# Side-chain changes in a minibinder against a hemerythrin-like protein

A single tryptophan, with its broad indole ring, is the most distinctive residue of the largely helical site examined here. It belongs to the target, a hemerythrin-like domain-containing protein from Alphaproteobacteria, whose sequence below may represent only one domain.

Target sequence: MIIRTLRAQHRVLLDRASELAGLAGRVRVQDDALEADHIIGGMNALLVRHLQIEDEWLYPTLMKASEENLRTFATDSFEEMGGVLGAWQAYRREWSAETIHAHPERFARATRGIVEALALRVEREEDHLYPAMDSLMATQTEPDRTSAVA

The starting point was a minibinder of 82 residues.

Starting binder sequence: DLLEKIRKLKRATRRFLRENGKKANRGQFRYIMSEFQEFFEELFENEEPTDEEDEEFNELLRLVVRYMDLYRRRRRRRRRRR

Computed backbone of the complex, before any changes:
């Protein structure tokens, strides 16, 4: 259930990111920059909350799993991708409508970078980490062979 | 109402964390996970939570993570002792 919700959030976030990347490649006038700023602002609450849940719950849980291969994979993944929240926050602080309009080519490059980082993280999570978390949670709810005492 | 739900689950999670020496309790684990899942879905539907709701949610998240870790350790100890 939690993982299903996280997957649904990925669809919204990737759609918005694709829209932002497309716009970033064609910023020419102030209205373009204002539109980009609006998309960034509209993404922020969902993206920050989504990444916080993953950074505080998903990754730490997998990094403490009993299986060594899973612990290693989750740790390596978090070392590689755990900086996306900070990178997003820095990106948002740097890019206002004014700075986007003033530096459209730098904005386009920065936007491709953050969008690619997000897409890589989504792919790793959906292909590997989310299934691992689903499996881990399923074993935690199954009856123990010594019988659960409720 | 949302804030009250967060606080109620925080109190239950803290109570379960304080129960030293108890066996891994599947009923408590299922309760915490079910309530957190329902709450997480409700929070996702909010347009913008208050600063207080965000703060309380972040604390709840940390408590739930601690509970899951404790539950898993207790469950591993039981399996070794069968």
């Amino acid at each position: 259930m939690i993982i299903r919700t996280l997957r649904a959030q990925h669809r919204v976030l990737l759609d918005r990111a694709s829209e932002l990347a497309g716009l970033a490649g064609r910023v020419r006038v102030q209205d373009d920059a204002l539109e980009a700023d609006h998309i960034i602002g509209g993404m922020n609450a969902l993206l920050v909350r989504h990444l916080q849940i993953e950074d505080e719950w998903l990754y730490p849980t997998l990094m403490k799993a009993s299986e060594e291969n899973l612990r290693t994979f989750a740790t390596d993944s978090f070392e590689e991708m755990g900086g996306v929240l900070g990178a997003w926050q820095a990106y948002r602080r740097e890019w206002s409508a004014e700075t986007i309009h003033a530096h459209p080519e730098r904005f386009a490059r920065a936007t491709r970078g953050i969008v690619e980082a997000l897409a890589l993280r989504v792919e790793r999570e959906e292909d590997h980490l989310y299934p691992a978390m689903d499996s881990l949670m399923a074993t935690q709810t199954e009856p123990d062979r010594t019988s659960a005492v409720a | 109402d949302l804030l009250e739900k967060i606080r109620k689950l925080k109190r239950a999670t803290r109570r379960f964390l304080r129960e030293n020496g108890k066996k891994a309790n599947r009923g408590q684990f299922r309760y915490i996970m079910s309530e957190f899942q329902e709450f997480f879905e409700e929070l996702f539907e909010n347009e913008e939570p208050t600063d207080e709701e965000d703060e309380e949610f972040n604390e709840l998240l940390r408590l739930v993570v601690r509970y899951m870790d404790l539950y898993r350790r207790r469950r591993r100890r039981r399996r070794r002792r069968r």

Every structure and binding outcome described here was computed, and none was measured. At each step a script changed the parent, meaning the best design so far, and only a variant predicted to bind better replaced it. The starting design could not be placed reliably on the target, so its contacts were unknown.

## 1. Binder positions 26 and 43

The first step changed arginine 26 to asparagine and leucine 43 to glutamate, both in the binder's second helix. The variant was expected to bind less tightly than the parent and was discarded. It had no reliable placement either, so neither the lost positive charge nor the new acid could be singled out.

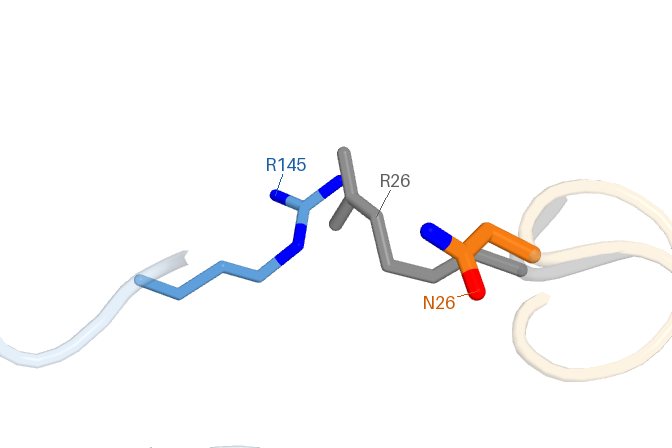
Arginine 26 to asparagine near target Arg145, with the old binder overlaid on the new pose, the old side chain gray, the new one orange and target residues blue. Throughout, dashed lines are the polar contacts of just the one model drawn; some don't hold up in repeat predictions, and the text doesn't count them.

## 2. Binder position 62

In the third helix, arginine 62, whose partners were unknown, was changed to valine. This variant was also predicted to bind less tightly. Valine removes a charge and suits helices less well, but with the binding mode unresolved, no contact could explain the result.

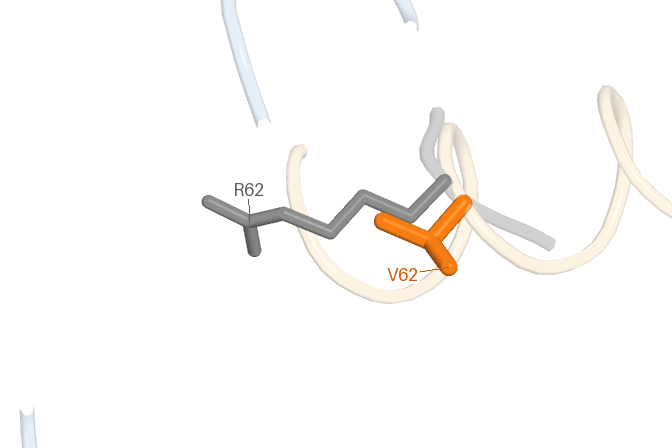
Arginine 62 to valine, with the old binder overlaid on the new pose and no target residue close enough to draw.

## 3. Binder positions 61 and 71

Two conservative changes were made in the third helix, leucine 61 to isoleucine and tyrosine 71 to phenylalanine. Together they compromised the predicted affinity. One moved a branch point and the other removed a hydroxyl, but their effects could not be separated, and the docking remained uncertain.

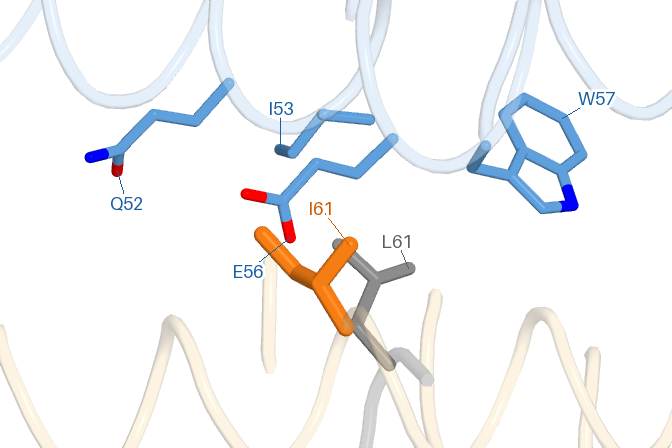
Leucine 61 to isoleucine, with target Gln52, Ile53, Glu56 and Trp57.

## 4. Binder position 62

This step changed arginine 62 to phenylalanine. Against the parent, the computed outcome was negative for binding, again without a dependable pose. Since a small and a large hydrophobic replacement had both fared worse, the position may have preferred a charged or polar side chain.

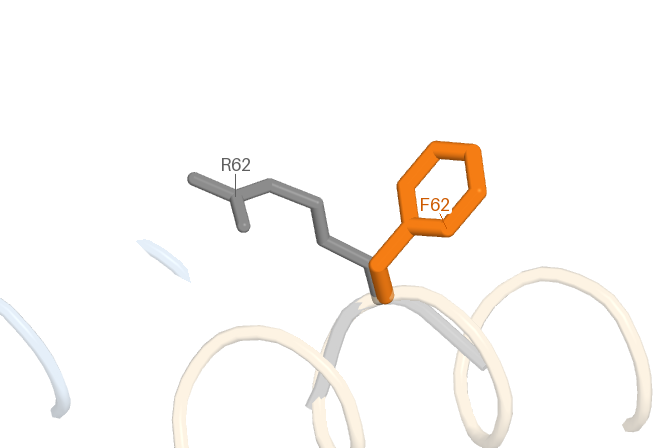
Arginine 62 to phenylalanine, with the old binder overlaid on the new pose and no target residue within drawing range.

## 5. Binder position 40

Phenylalanine 40, in the second helix and without known partners, was changed to tyrosine. With the added hydroxyl, binding was predicted to stay flat, and the parent was retained. Neither design had a settled position on the target, so the comparison revealed little about this residue's surroundings.

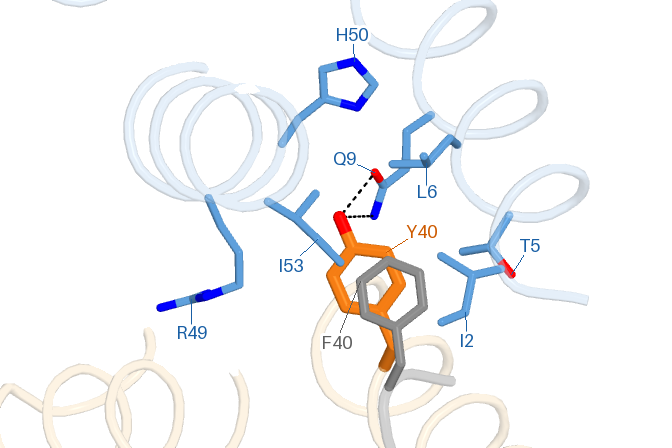
Phenylalanine 40 to tyrosine, with target residues including Ile2, Thr5, Leu6, Gln9 and Ile53.

## 6. Binder position 68

In the third helix, methionine 68 was changed to arginine. The variant was expected to bind less tightly than the parent. A charge may have been unwelcome in place of a flexible hydrophobic chain, although there was still no trustworthy interface to show this.

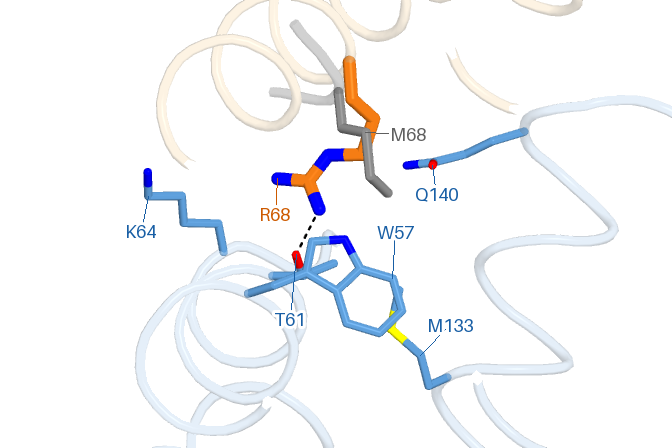
Methionine 68 to arginine, with target Trp57, Thr61, Lys64, Met133 and Gln140.

## 7. Binder position 58

Asparagine 58, another third-helix residue with no assignable contacts, was changed to lysine. The variant was predicted to bind far more tightly and became the parent.

The binder now adopted a defined pose, yet Lys58 only grazed target Gln52, too little to explain so large a gain. Lysine favors helices more than asparagine does and may have steadied the third helix. Its charge may also have suited the nearby target Glu56.

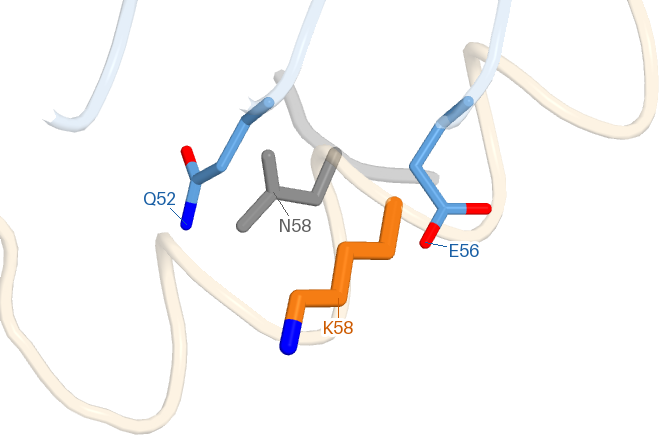
Asparagine 58 to lysine, with target Gln52 and Glu56.

## 8. Binder position 40

The change of phenylalanine 40 to tyrosine was repeated in the new parent, where the ring lay against target Ile2, Thr5, Leu6 and Ile53. Here it compromised the predicted affinity and was not kept.

Tyr40 formed a hydrogen bond with target Gln9 but left Ile2. Binder Met33 and Phe36 gained packing, while Phe44 and Phe57 lost target Ile53 and Arg62 lost its salt bridge to target Glu56. Accommodating the hydroxyl probably disturbed the neighboring packing, a cost that may have been invisible before the binder had a defined pose.

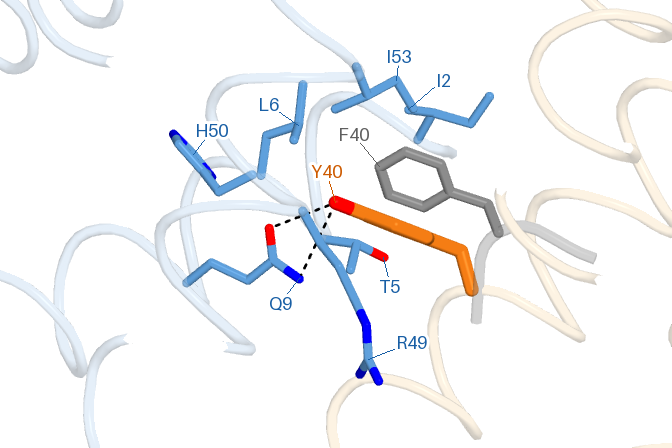
Phenylalanine 40 to tyrosine, among target Ile2, Thr5, Leu6, Gln9 and Ile53.

## 9. Binder positions 40 and 75

Phenylalanine 40 to tyrosine was next combined with arginine 75 to asparagine. Phe40 occupied the patch around target Ile2, while Arg75, in the third helix, hydrogen-bonded to the backbone of target Thr139, Gln140 and Glu142. The computed outcome was negative for binding.

Tyr40 shifted toward target Gln9 as before, and the shorter Asn75 reached only the backbone of Gln140. Binder Phe36 also lost target Trp57. Because tyrosine had been unfavorable alone, the asparagine's share was unclear.

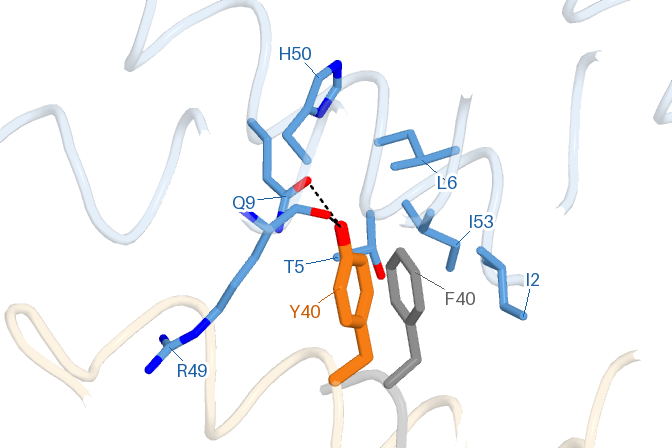
Phenylalanine 40 to tyrosine in the double variant, with target Ile2, Thr5, Leu6, Gln9 and Ile53.

## 10. Binder position 48

Glutamate 48, in a binder loop, hydrogen-bonded to target Asn44 and was changed to valine. Binding was predicted to hold level, so the parent stood. Val48 made no lasting contact, and binder Arg76 lost its hydrogen bond to target Ser66. These peripheral bonds probably contributed little, since water competes well for exposed polar groups.

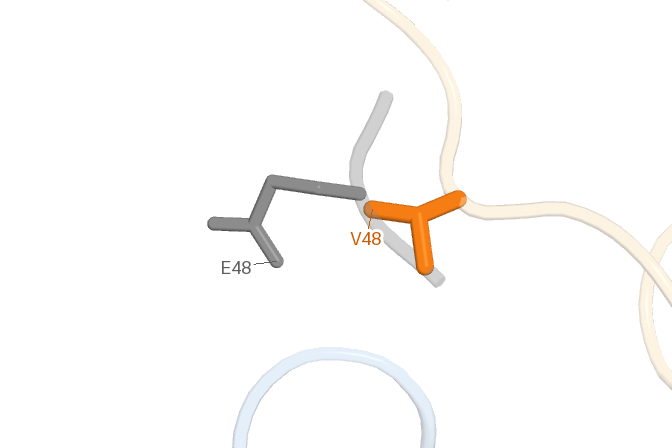
Glutamate 48 to valine, with the old binder overlaid on the new pose and no target residue near enough to show.

## 11. Binder position 44

Phenylalanine 44 of the second helix, which rested against target Gln9, Leu46, Arg49, His50 and Ile53, was changed to leucine. The variant was expected to bind about as well as the parent and was not adopted.

Leu44 touched only target Thr5 and Gln9, while binder Arg26 and Arg75 gained packing on target Glu142. Either those gains compensated, or a smaller hydrophobic side chain was sufficient here.

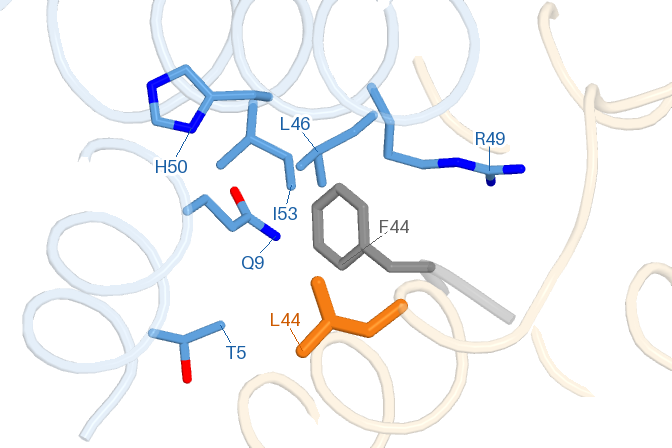
Phenylalanine 44 to leucine, with target Thr5, Gln9, Leu46, Arg49, His50 and Ile53.

## 12. Binder position 40

This step changed phenylalanine 40 to arginine, replacing the ring that covered target Ile2, Thr5, Leu6 and Ile53. The variant was predicted to bind less tightly. Arg40 still reached Ile2 and Ile53 but found no partner for its charge. As with tyrosine, a long side chain with a polar tip seemed poorly suited to this mostly nonpolar patch.

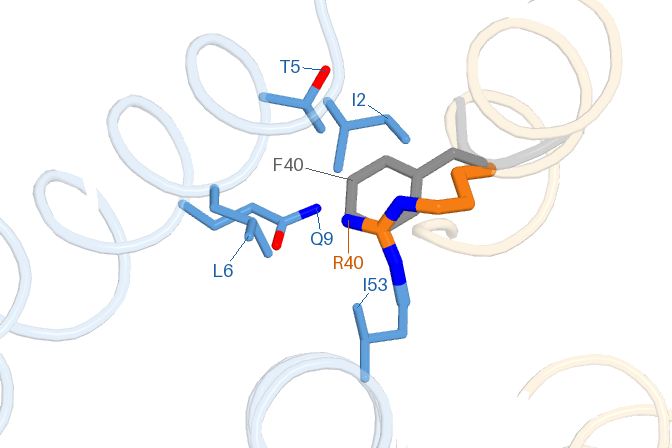
Phenylalanine 40 to arginine, with target Ile2, Thr5, Leu6, Gln9 and Ile53.

## 13. Binder position 49

Proline 49, in the loop between the binder's second and third helices, lay against target Arg49 and was changed to leucine. The predicted affinity improved, and the change was carried forward.

Leu49 kept the same partner. Elsewhere, binder Leu61 gained packing on target Gln52, and Met68 gained a backbone hydrogen bond with target Gln140. Leucine may have covered the arginine's aliphatic stem better, or the loss of proline's rigidity may have let the third helix settle.

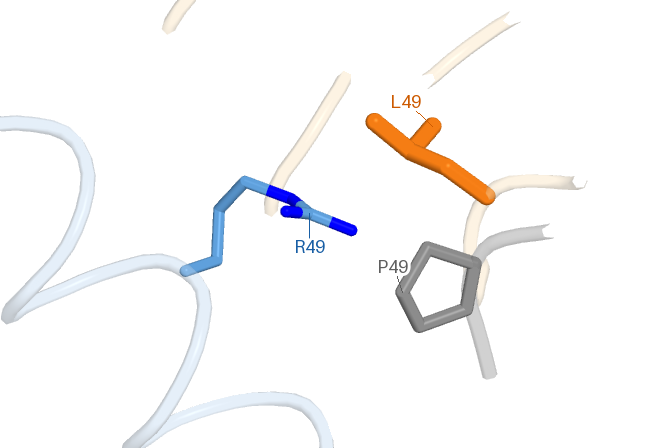
Proline 49 to leucine, beside target Arg49.

## 14. Binder positions 43 and 65

Leucine 43 to glutamate was paired with valine 65 to leucine. Leu43 had leaned on target Arg49, and Val65, in the third helix, on target Trp57, Pro60 and Lys64. Relative to the parent, the computed outcome was negative for binding.

Glu43 formed no steady contact, despite the opposite charge of Arg49. Leu65 touched target Pro60 and Thr61 but not Trp57, and binder Arg26 and Phe40 also lost contacts. Poorer hydrophobic packing at either changed position could have been responsible. Glu43 had also featured in the first step, but never alone.

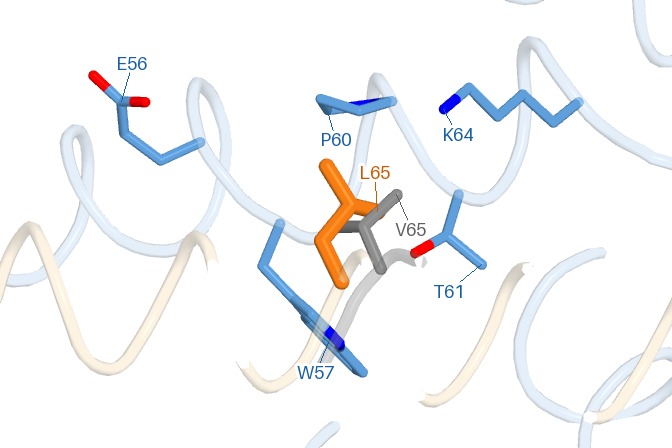
Valine 65 to leucine, with target Glu56, Trp57, Pro60, Thr61 and Lys64.

## 15. Binder position 33

Methionine 33, in the second helix, only brushed target Met137 and was changed to threonine. Binding was predicted to fall sharply.

Thr33 made the same marginal contact, while binder Arg26 gained packing on target Thr141 and Leu61 lost target Gln52. These small shifts did not explain the drop. A polar, β-branched residue may have weakened the helix or the binder's own core.

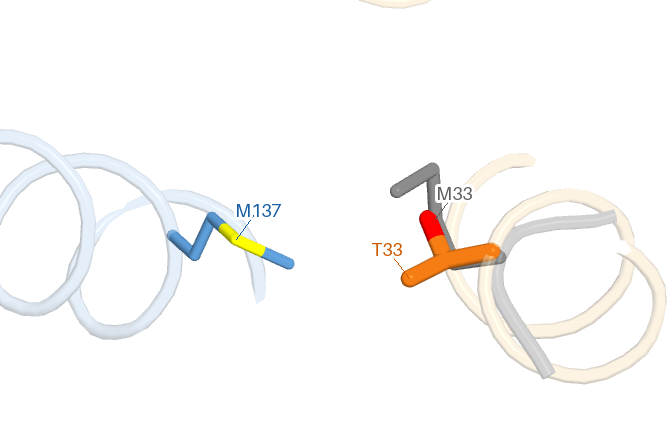
Methionine 33 to threonine, beside target Met137.

## 16. Binder positions 24 and 72

The changes were alanine 24 to proline and arginine 72 to methionine. Ala24 sat in a loop without a steady target partner, whereas Arg72, in the third helix, hydrogen-bonded to target Ser66 and the backbone of Lys64. The variant was expected to bind about as well as the parent, which was retained.

Pro24 likewise had no steady partner, and Met72 lay against target Leu136 and Gln140. Binder Met33 packed on target Met137, while Asp54 and Leu61 lost target Gln52 and Arg62 lost its salt bridge. New hydrophobic packing may have balanced the losses.

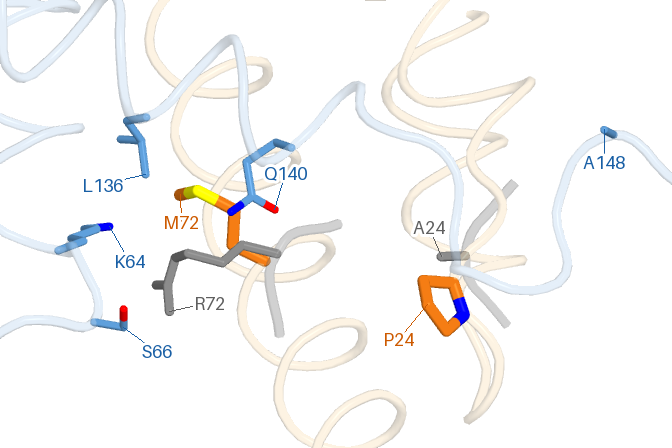
Arginine 72 to methionine and alanine 24 to proline, with target residues including Lys64, Ser66, Leu136 and Gln140.

## 17. Binder positions 37 and 40

Glutamine 37 to glutamate was combined with phenylalanine 40 to valine, both in the second helix. Gln37 had touched target Met1 and Ile2, and Phe40 had covered Ile2, Thr5, Leu6 and Ile53. The variant was predicted to bind far more tightly and became the parent.

Glu37 lay against target Ile2 and Met137, and Val40 against Ile2 alone. Binder Phe44 took over target Thr5 and Leu6 while leaving Leu46, and binder Leu61 and Val64 lost contacts with target Gln52 and Trp57, respectively. Unlike tyrosine or arginine, the small, nonpolar valine may have made room for Phe44. Neither change was tested alone, however, so the credit belonged to the pair.

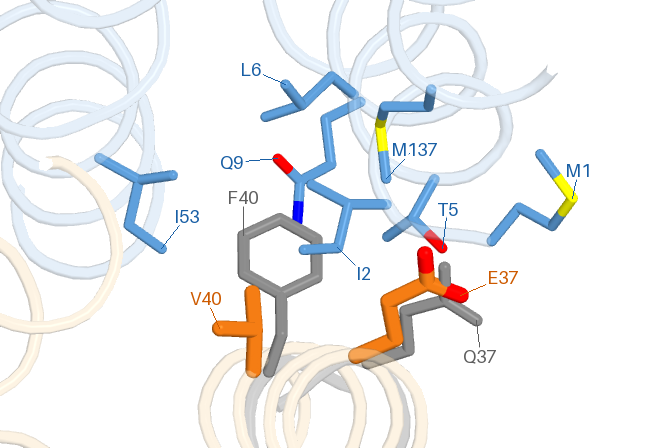
Phenylalanine 40 to valine and glutamine 37 to glutamate, with target residues including Met1, Ile2, Thr5, Leu6 and Met137.

## 18. Binder position 57

Phenylalanine 57 of the third helix, which packed against target Gln52 and Ile53, was changed to aspartate. The predicted affinity was severely compromised, and the variant could no longer be placed reliably. A short, charged side chain probably could not replace the ring over Ile53, and may also have destabilized the binder itself.

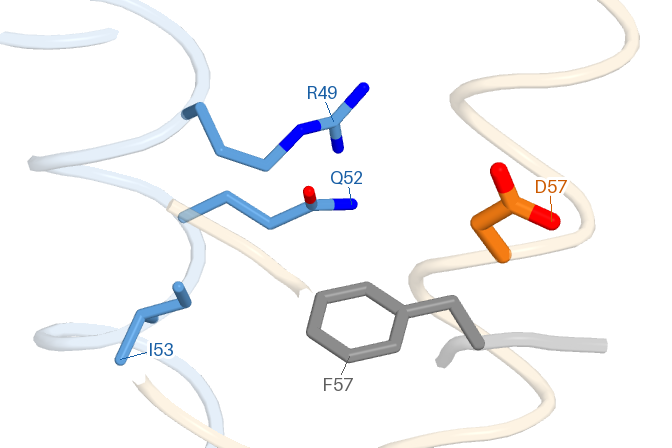
Phenylalanine 57 to aspartate, with the variant overlaid on the parent's pose beside target Arg49, Gln52 and Ile53.

## 19. Binder position 29

Phenylalanine 29, in the second helix, rested on target Gln140 and was changed to tyrosine. The computed outcome was flat for binding, and the parent was kept. Tyr29 preserved the packing and added a hydrogen bond to Gln140, against which binder Arg72 now also packed. The bond probably only repaid the cost of displacing water.

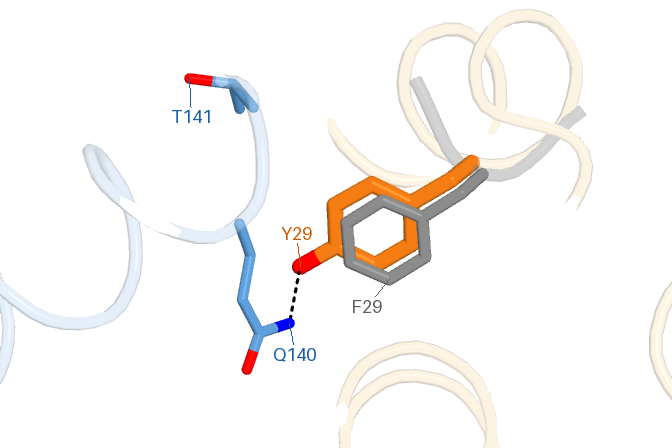
Phenylalanine 29 to tyrosine, with target Gln140 and Thr141.

## The resulting design and what the target favored

The best design came from step 17 and carried asparagine 58 to lysine, proline 49 to leucine, glutamine 37 to glutamate and phenylalanine 40 to valine. It had a confidently modelled interface and was predicted to bind far better than the start.

Final binder sequence: DLLEKIRKLKRATRRFLRENGKKANRGQFRYIMSEFEEFVEELFENEELTDEEDEEFKELLRLVVRYMDLYRRRRRRRRRRR

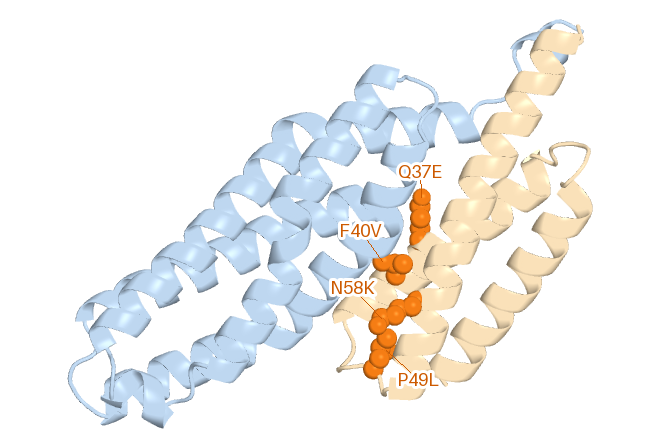
The final complex, with the target pale blue, the binder pale orange and the side chains that differ from the start as orange spheres.

The predictions favored a hydrophobic center. Binder Phe57 and Phe44 covered target Ile53, with Phe44 extending to Thr5 and Leu6, although leucine was tolerated at 44 in an earlier parent. Binder Phe36, Val65 and Met68 surrounded target Trp57. Compact Val40, together with Glu37, suited target Ile2, while Leu43 and Leu49 lay against target Arg49. Lysine at binder position 58 and methionine at 33 were favored despite little direct contact.

Polar contacts bordered this center. Binder Asp54 formed a salt bridge with target Arg49, Arg78 formed one with target Asp144, and Arg26 and Arg75 hydrogen-bonded to the target backbone between Thr139 and Pro143. These were mostly untested in isolation, and a hydrogen bond lost at position 48 or added at 29 made little predicted difference.

The predictions argued most strongly against aspartate at binder position 57 and threonine at 33, and also against tyrosine or arginine at 40. Less securely, since no pose was available, they disfavored arginine at 68 and hydrophobic residues at 62. Overall, they favored well-fitted nonpolar side chains at the center, with charges kept toward the rim.